# Side-chain replacements in a nanobody against MLP-like protein 31

Target, MLP-like protein 31 from Malvaceae (possibly a single domain): MAQIRKMERQVVIESPADKFYDAFRTKARWIPKMSNGIMTDGKLVQGDWNTVGAIRLWSYVSQGKTEMVKELYESVDDKNKKMVFKMVEGQVLSYYKSWRTVFNIMPFGQGSLVKWSMEFEKQNDDIPDPVEYADFLVTLAKNIDAYLLNV

Starting nanobody: QVQLVETGGGLVQAGGSLRLSCAASGNIFSIFFFGWYRQAPGKQRELVAAIIESGRTFYADSVQGRFTISRDNAKNAVYLQMNSLTPEDTAVYFCNALVGSSSSNPIARDYWGQGTQVTVSS

Computed backbone of the complex, before any changes:
Amino acid sequence: MAQIRKMERQVVIESPADKFYDAFRTKARWIPKMSNGIMTDGKLVQGDWNTVGAIRLWSYVSQGKTEMVKELYESVDDKNKKMVFKMVEGQVLSYYKSWRTVFNIMPFGQGSLVKWSMEFEKQNDDIPDPVEYADFLVTLAKNIDAYLLNV
Amino acid sequence: QVQLVETGGGLVQAGGSLRLSCAASGNIFSIFFFGWYRQAPGKQRELVAAIIESGRTFYADSVQGRFTISRDNAKNAVYLQMNSLTPEDTAVYFCNALVGSSSSNPIARDYWGQGTQVTVSS
């Protein structure tokens, strides 16, 4: 039976929420530069970089190998600083029938709390939970924060 | 593998204090972040305090001024001093750490303790 599962990660960063949100909201094409090498390339496949409906092709390092994913910019809620990304092609879909990544950020103390939610359906019961992708997203957030603090 | 173990929970009267401790052990190159979360019955787990590698601290509004997070890098430990406790602070408190295992692995991993109960009676 098809069943959507969830996994969540949270991380505190030093950048203000608006500044960090802007990296994804208007500066998405430069995220590979901010990633300290864990994302190696980003290309626009369809639409415009920062408009809902865009499809972006990301190259990234997973377990010592370069993988690629086509990602649909599915929705945005600027009031709540929330974005939803749907994976539409890539090695990740060899293991998962469906995958959405939900990004959310809010102020926390003098910094910000980043929340990543992964919503996915496994191809079969033998597929492990996507811990490595969850850890990648946390590391990505920390690396972007470090970049923003030094520019 | 990294293991986080919390101690210091218990029962305390309103207005009282407790100090929680969390020690990290195992294959630790660095700890980028420690956090204290809490989960009250029927509620979602919420972050109450965090301390990053530089020593800078961050607090939820509900605990600001009453709770103090600190870390001991030599012991790979984090502490939460909780003062002026109220019944609303009653929860299971969890230690969380973001840990790097080596300088050659760019991906840090997320670890959780099993939790320690704090109960504040009125």

The target's site comprised strand residues Arg9 to Ile13 and Leu113, a helical face from Asp135 to Lys142, and loop residues Glu14, Ile38 and Phe108 to Gly111. Numbering is sequential along each chain, without an antibody scheme.

All structures here were computed, and every verdict on binding derives from those models rather than from measurement. Each mutant was built on, and compared with, the best design so far, the incumbent.

## 1. I52L

The binder's Ile52, in CDR2, lay against the target's Glu14. I52L probably left the binder holding on about as tightly, by prediction, and was not retained. Leucine made the same contact, suggesting that either aliphatic shape served.

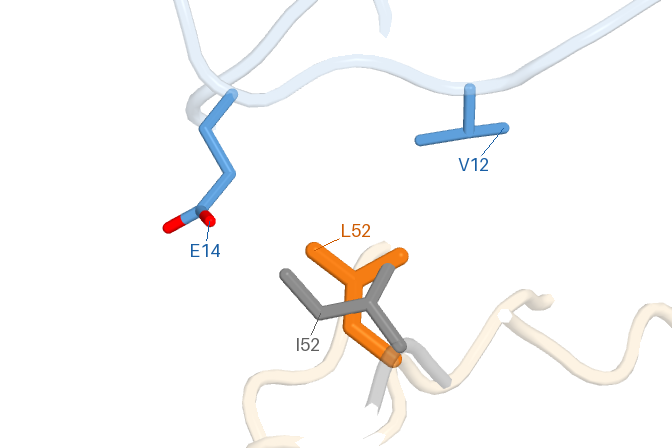
I52L beside the target's Val12 and Glu14, with the old side chain gray, the new one orange and target residues blue. Only one of the repeated predictions is pictured each time, with dashes for its possible hydrogen bonds; the description keeps to bonds found in a majority of the models.

## 2. Y59F

Tyr59, in CDR2, formed a backbone-to-backbone hydrogen bond with the target's Gly109. With Y59F, predicted affinity held steady, and the incumbent stayed. Phenylalanine only grazed the target's Phe108 and Gly109, so neither that bond nor the hydroxyl seemed essential.

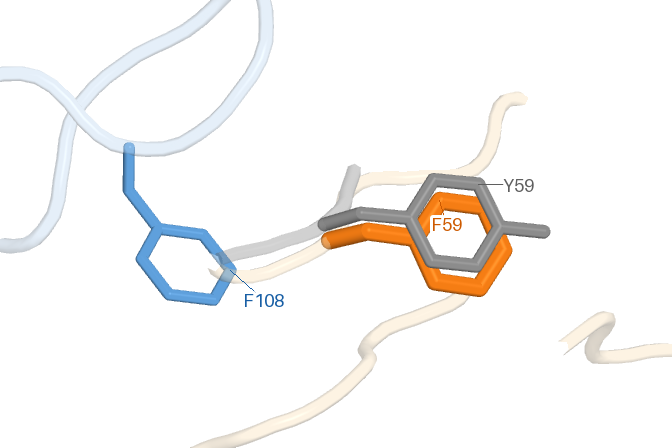
Y59F beside the target's Phe108.

## 3. R56S

Arg56, also in CDR2, formed a salt bridge with the target's Glu14. The R56S mutant's predicted binding fell far short of the incumbent's. No reliable pose emerged. Short, uncharged serine presumably could not replace an ion pair that helped position the binder.

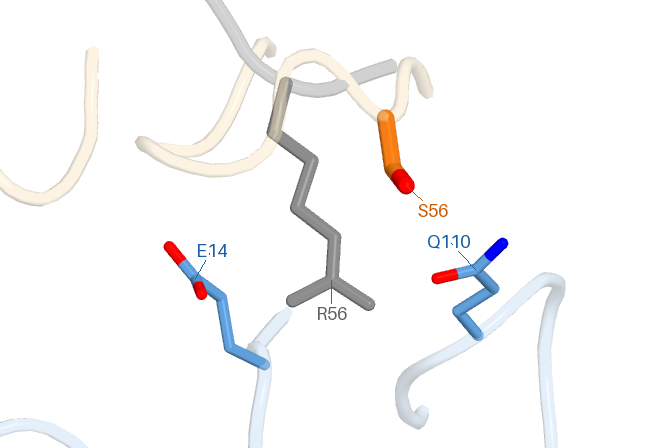
R56S with the target's Glu14 and Gln110.

## 4. R109W

The binder's Arg109, in CDR3, paired with the target's Glu132 and Asp135. R109W was predicted to loosen binding and was discarded. Tryptophan rested on the target's Val131. Both salt bridges vanished, as did contacts from the binder's Pro106 and Ile107 to the target's Ile38, and from Leu98 to the target's Lys142. The bulky indole may have unsettled the loop.

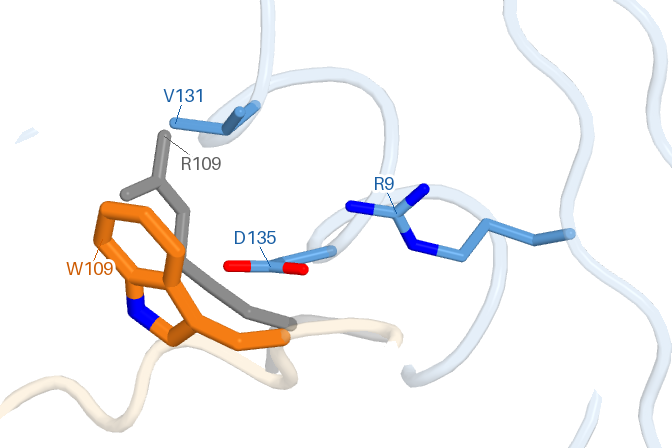
R109W with the target's Arg9, Val131 and Asp135, the old binder laid onto the new pose.

## 5. R56N

R56N put an amide in place of the arginine paired with the target's Glu14. Computed affinity dropped steeply, and arginine stayed. Again the model found no trustworthy pose, suggesting that polarity could not substitute for arginine's reach and charge.

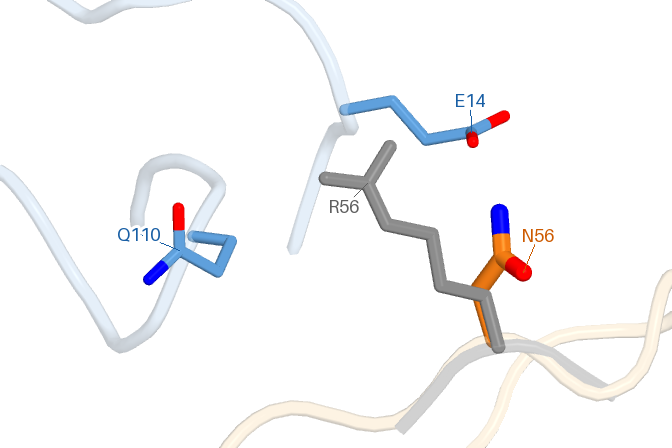
R56N laid onto the earlier design's pose, with the target's Glu14 and Gln110.

## 6. D110S

The binder's Asp110, in CDR3, lay against the target's Arg9 and formed a salt bridge with it. In predicted binding, D110S outperformed the incumbent and took its place. Ser110 gave up the bridge and made a backbone hydrogen bond to the target's Asp135. Removing a negative charge near that carboxylate may have let the loop settle against the helix.

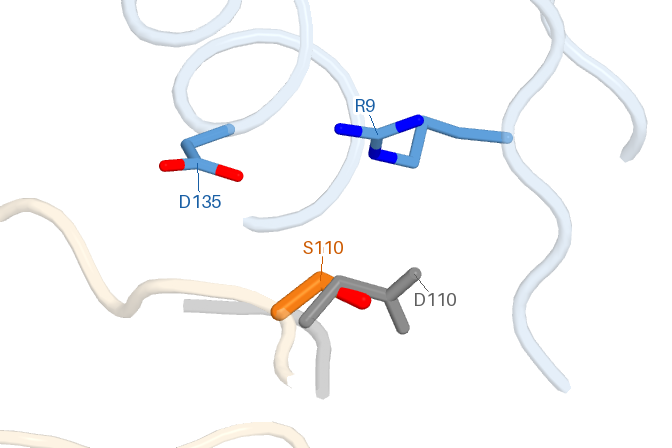
D110S with the target's Arg9 and Asp135.

## 7. A108L

The binder's Ala108, in CDR3, hydrogen-bonded through its backbone to the target's Thr139. A108L was predicted to tighten binding and was carried forward. Leucine kept the bond and reached the target's Lys142, while the binder's Leu98 gained contact with the target's Val11. The larger aliphatic group probably covered surface that alanine had left exposed.

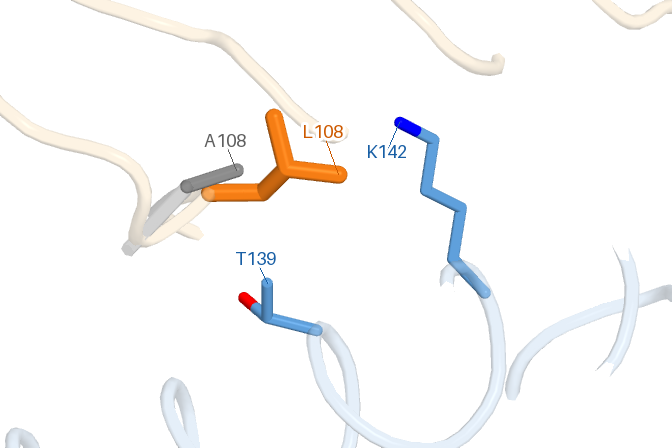
A108L with the target's Thr139 and Lys142.

## 8. F58L

Phe58, in CDR2, packed against the target's Val12, Phe108, Gln110 and Gly111. With F58L, modelled affinity fell sharply, and the replacement was dropped. The pose shifted, leaving leucine touching only Phe108 and Gln110 of those four. The broad, flat ring was apparently needed to span strand and loop.

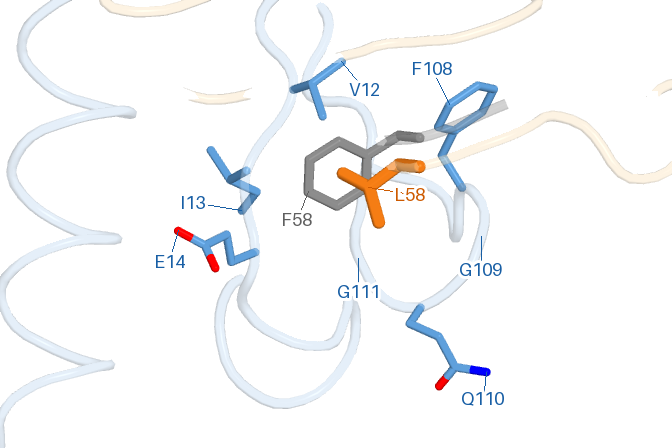
F58L with the target's Val12 to Glu14 and Phe108 to Gly111.

## 9. F33D

Phe33, in CDR1, rested on the target's Val12. The F33D mutant surpassed the incumbent in predicted binding and succeeded it. Aspartate formed a salt bridge with the target's Lys142. This evidently outweighed the lost Val12 contact and three other binder losses: Phe32 on Lys142, Leu98 on Val11, and Tyr37's hydrogen bond to Gln10.

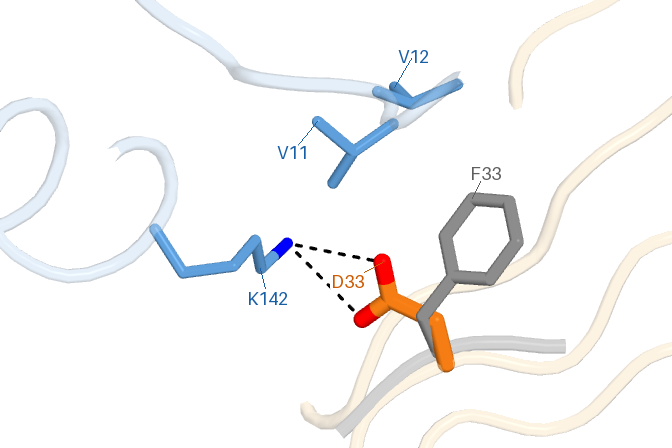
F33D with the target's Val11, Val12 and Lys142.

## 10. P106T

Pro106, in CDR3, touched the target's Ile38. P106T left expected binding about as tight and was not kept. Threonine merely brushed the target's Thr139, so the proline's contact probably contributed little.

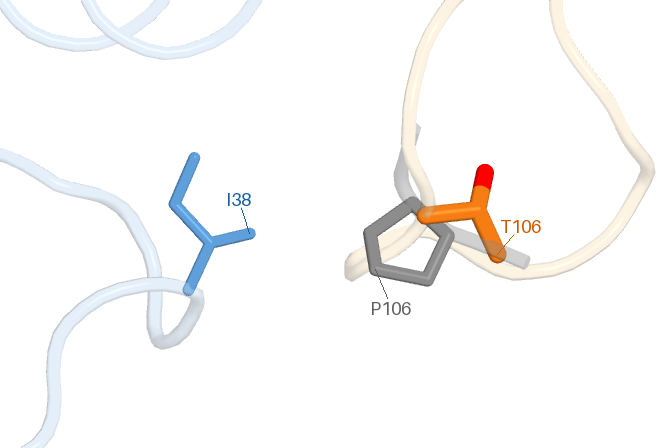
P106T beside the target's Ile38.

## 11. L108I

In the incumbent, the binder's Leu108 retained its backbone hydrogen bond to the target's Thr139. With L108I, computed affinity barely moved, and leucine stayed. Isoleucine preserved the bond and packed against the target's Thr139 and Lys142, while the binder's Ile107 lost the target's Ile38. Aliphatic bulk seemed to matter more than branching.

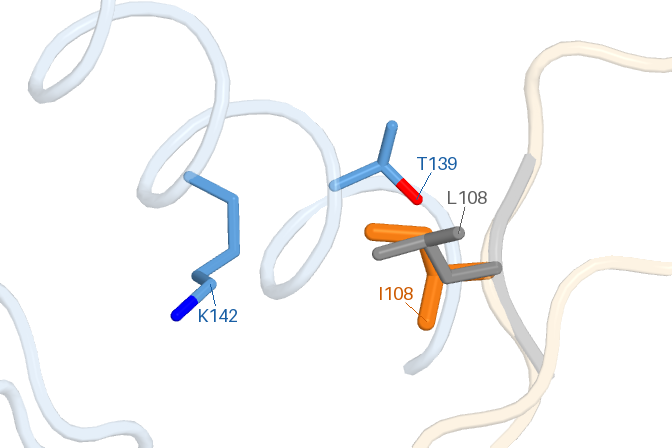
L108I with the target's Thr139 and Lys142.

## 12. P106R

P106R exchanged the proline lying on the target's Ile38 for a long, charged residue. Predicted binding matched that of the incumbent, which remained. Arginine still touched Ile38 and added a hydrogen bond to the backbone of the target's Asn36. Immobilizing so flexible a side chain may have offset the gain.

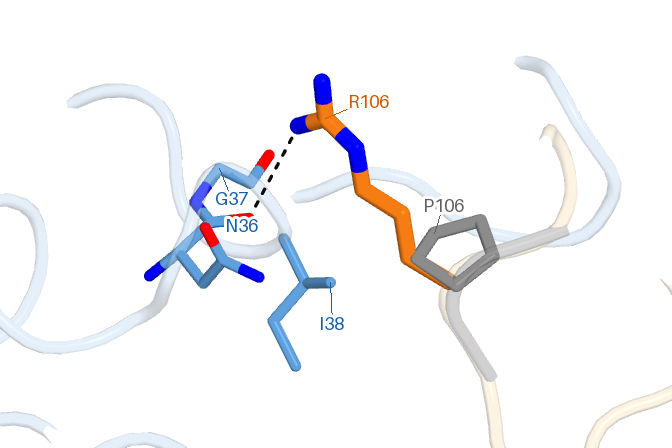
P106R with the target's Asn36, Gly37 and Ile38.

## 13. Y59R

By now, the binder's Tyr59 only skimmed the target's Phe108 and Gly109. Y59R was predicted to bind about as tightly and was set aside. Arginine's contact was equally faint, so its charge apparently found no partner.

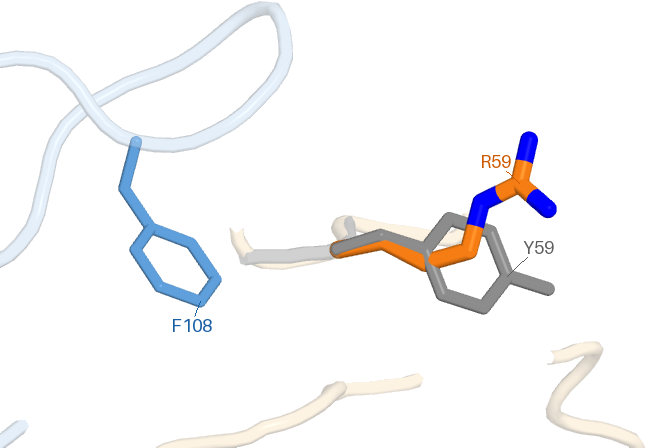
Y59R beside the target's Phe108.

## 14. R109Y

The binder's Arg109 now had one salt bridge, to the target's Asp135. With R109Y, modelled affinity held level, and arginine was retained. Tyrosine packed against Asp135, while the binder's Ile107 lost the target's Ile38. Charge thus seemed dispensable here. Tyrosine may have fitted better than tryptophan, although the two were tried in different incumbents.

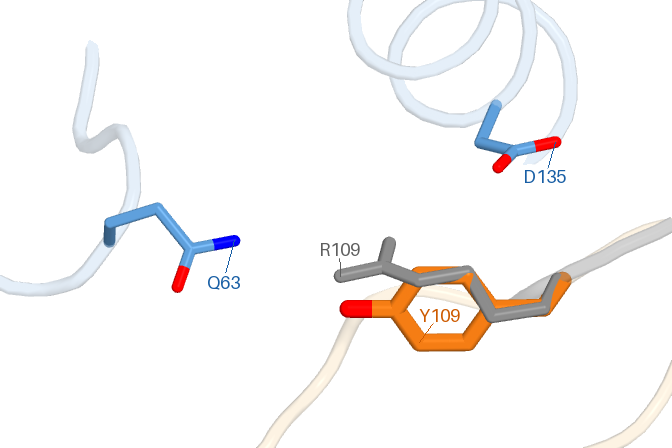
R109Y with the target's Gln63 and Asp135.

## 15. Y59L

Y59L placed an aliphatic group where tyrosine grazed the target's Phe108 and Gly109. The mutant paralleled the incumbent in predicted binding and did not displace it. Leucine made the same marginal contacts, implying no need for a ring.

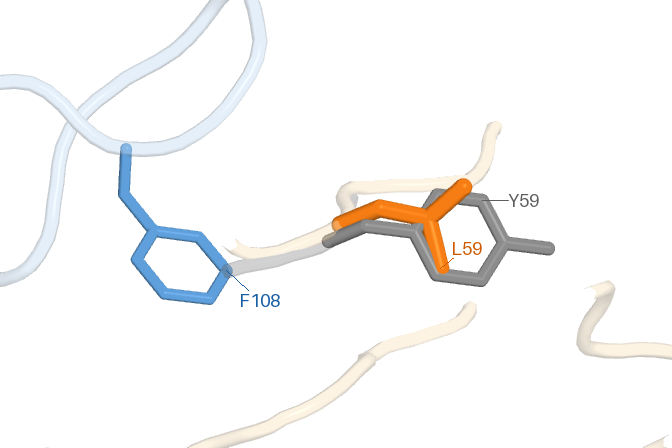
Y59L beside the target's Phe108.

## 16. S110N

The binder's Ser110 made a backbone hydrogen bond to the target's Asp135. S110N left expected binding much the same, and serine stayed. Asparagine lost the bond and only brushed the target's Arg9, Asp135 and Val138. Serine's earlier advantage therefore probably owed more to removing aspartate's charge than to that bond.

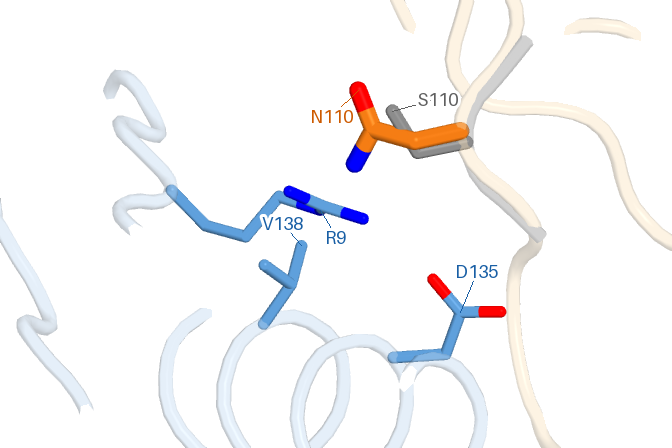
S110N with the target's Arg9, Asp135 and Val138.

## 17. Y59K

Y59K put a flexible amine in place of the tyrosine bordering the target's Phe108 and Gly109. Computed affinity was essentially unchanged, and the incumbent stood. Lysine likewise made scant contact, consistent with a position at the interface's edge.

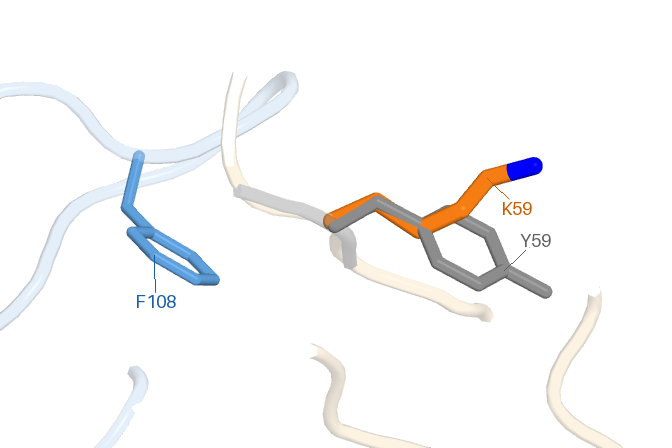
Y59K beside the target's Phe108.

## What the target asks of a binder

The best design combined F33D, A108L and D110S. It had a confidently modelled interface and was predicted to bind far better than the starting nanobody.

Its sequence: QVQLVETGGGLVQAGGSLRLSCAASGNIFSIFDFGWYRQAPGKQRELVAAIIESGRTFYADSVQGRFTISRDNAKNAVYLQMNSLTPEDTAVYFCNALVGSSSSNPILRSYWGQGTQVTVSS

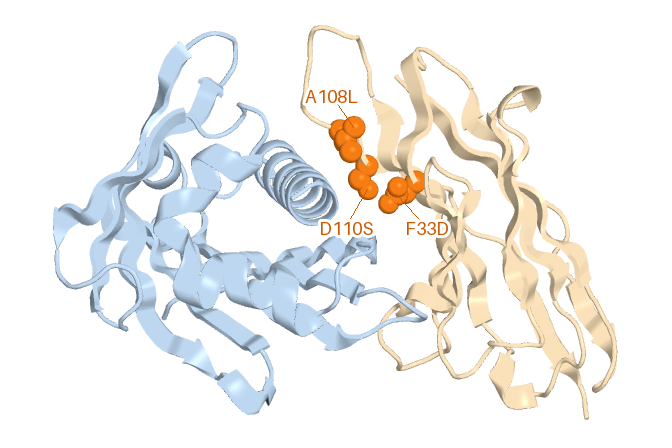
The final complex, with the target pale blue, the binder pale orange and side chains that differ from the start as orange spheres.

The predictions favored two anchors in CDR2: Arg56, paired with the target's Glu14, and the aromatic Phe58, spread over the target's Val12, Phe108 and Gly111. Against the helix, they favored aspartate at binder position 33 to meet the target's Lys142, leucine or isoleucine at 108 beside the target's Thr139, and a small, neutral polar residue at 110 near the target's Asp135.

The binder's Ile107 lay across the target's Ile38, Asp135, Phe136 and Thr139, with Tyr37, Leu47, Ala50, Ala60 and Leu98 adding contacts elsewhere, but these were never varied. Binder positions 52, 59 and 106 tolerated every replacement tried, and 109 accepted arginine or tyrosine.

The predictions argued against short, neutral residues at binder position 56, leucine at 58 and tryptophan at 109. They also disfavored aspartate at 110 despite its salt bridge, a reminder that an ion pair's worth depends on its neighbors.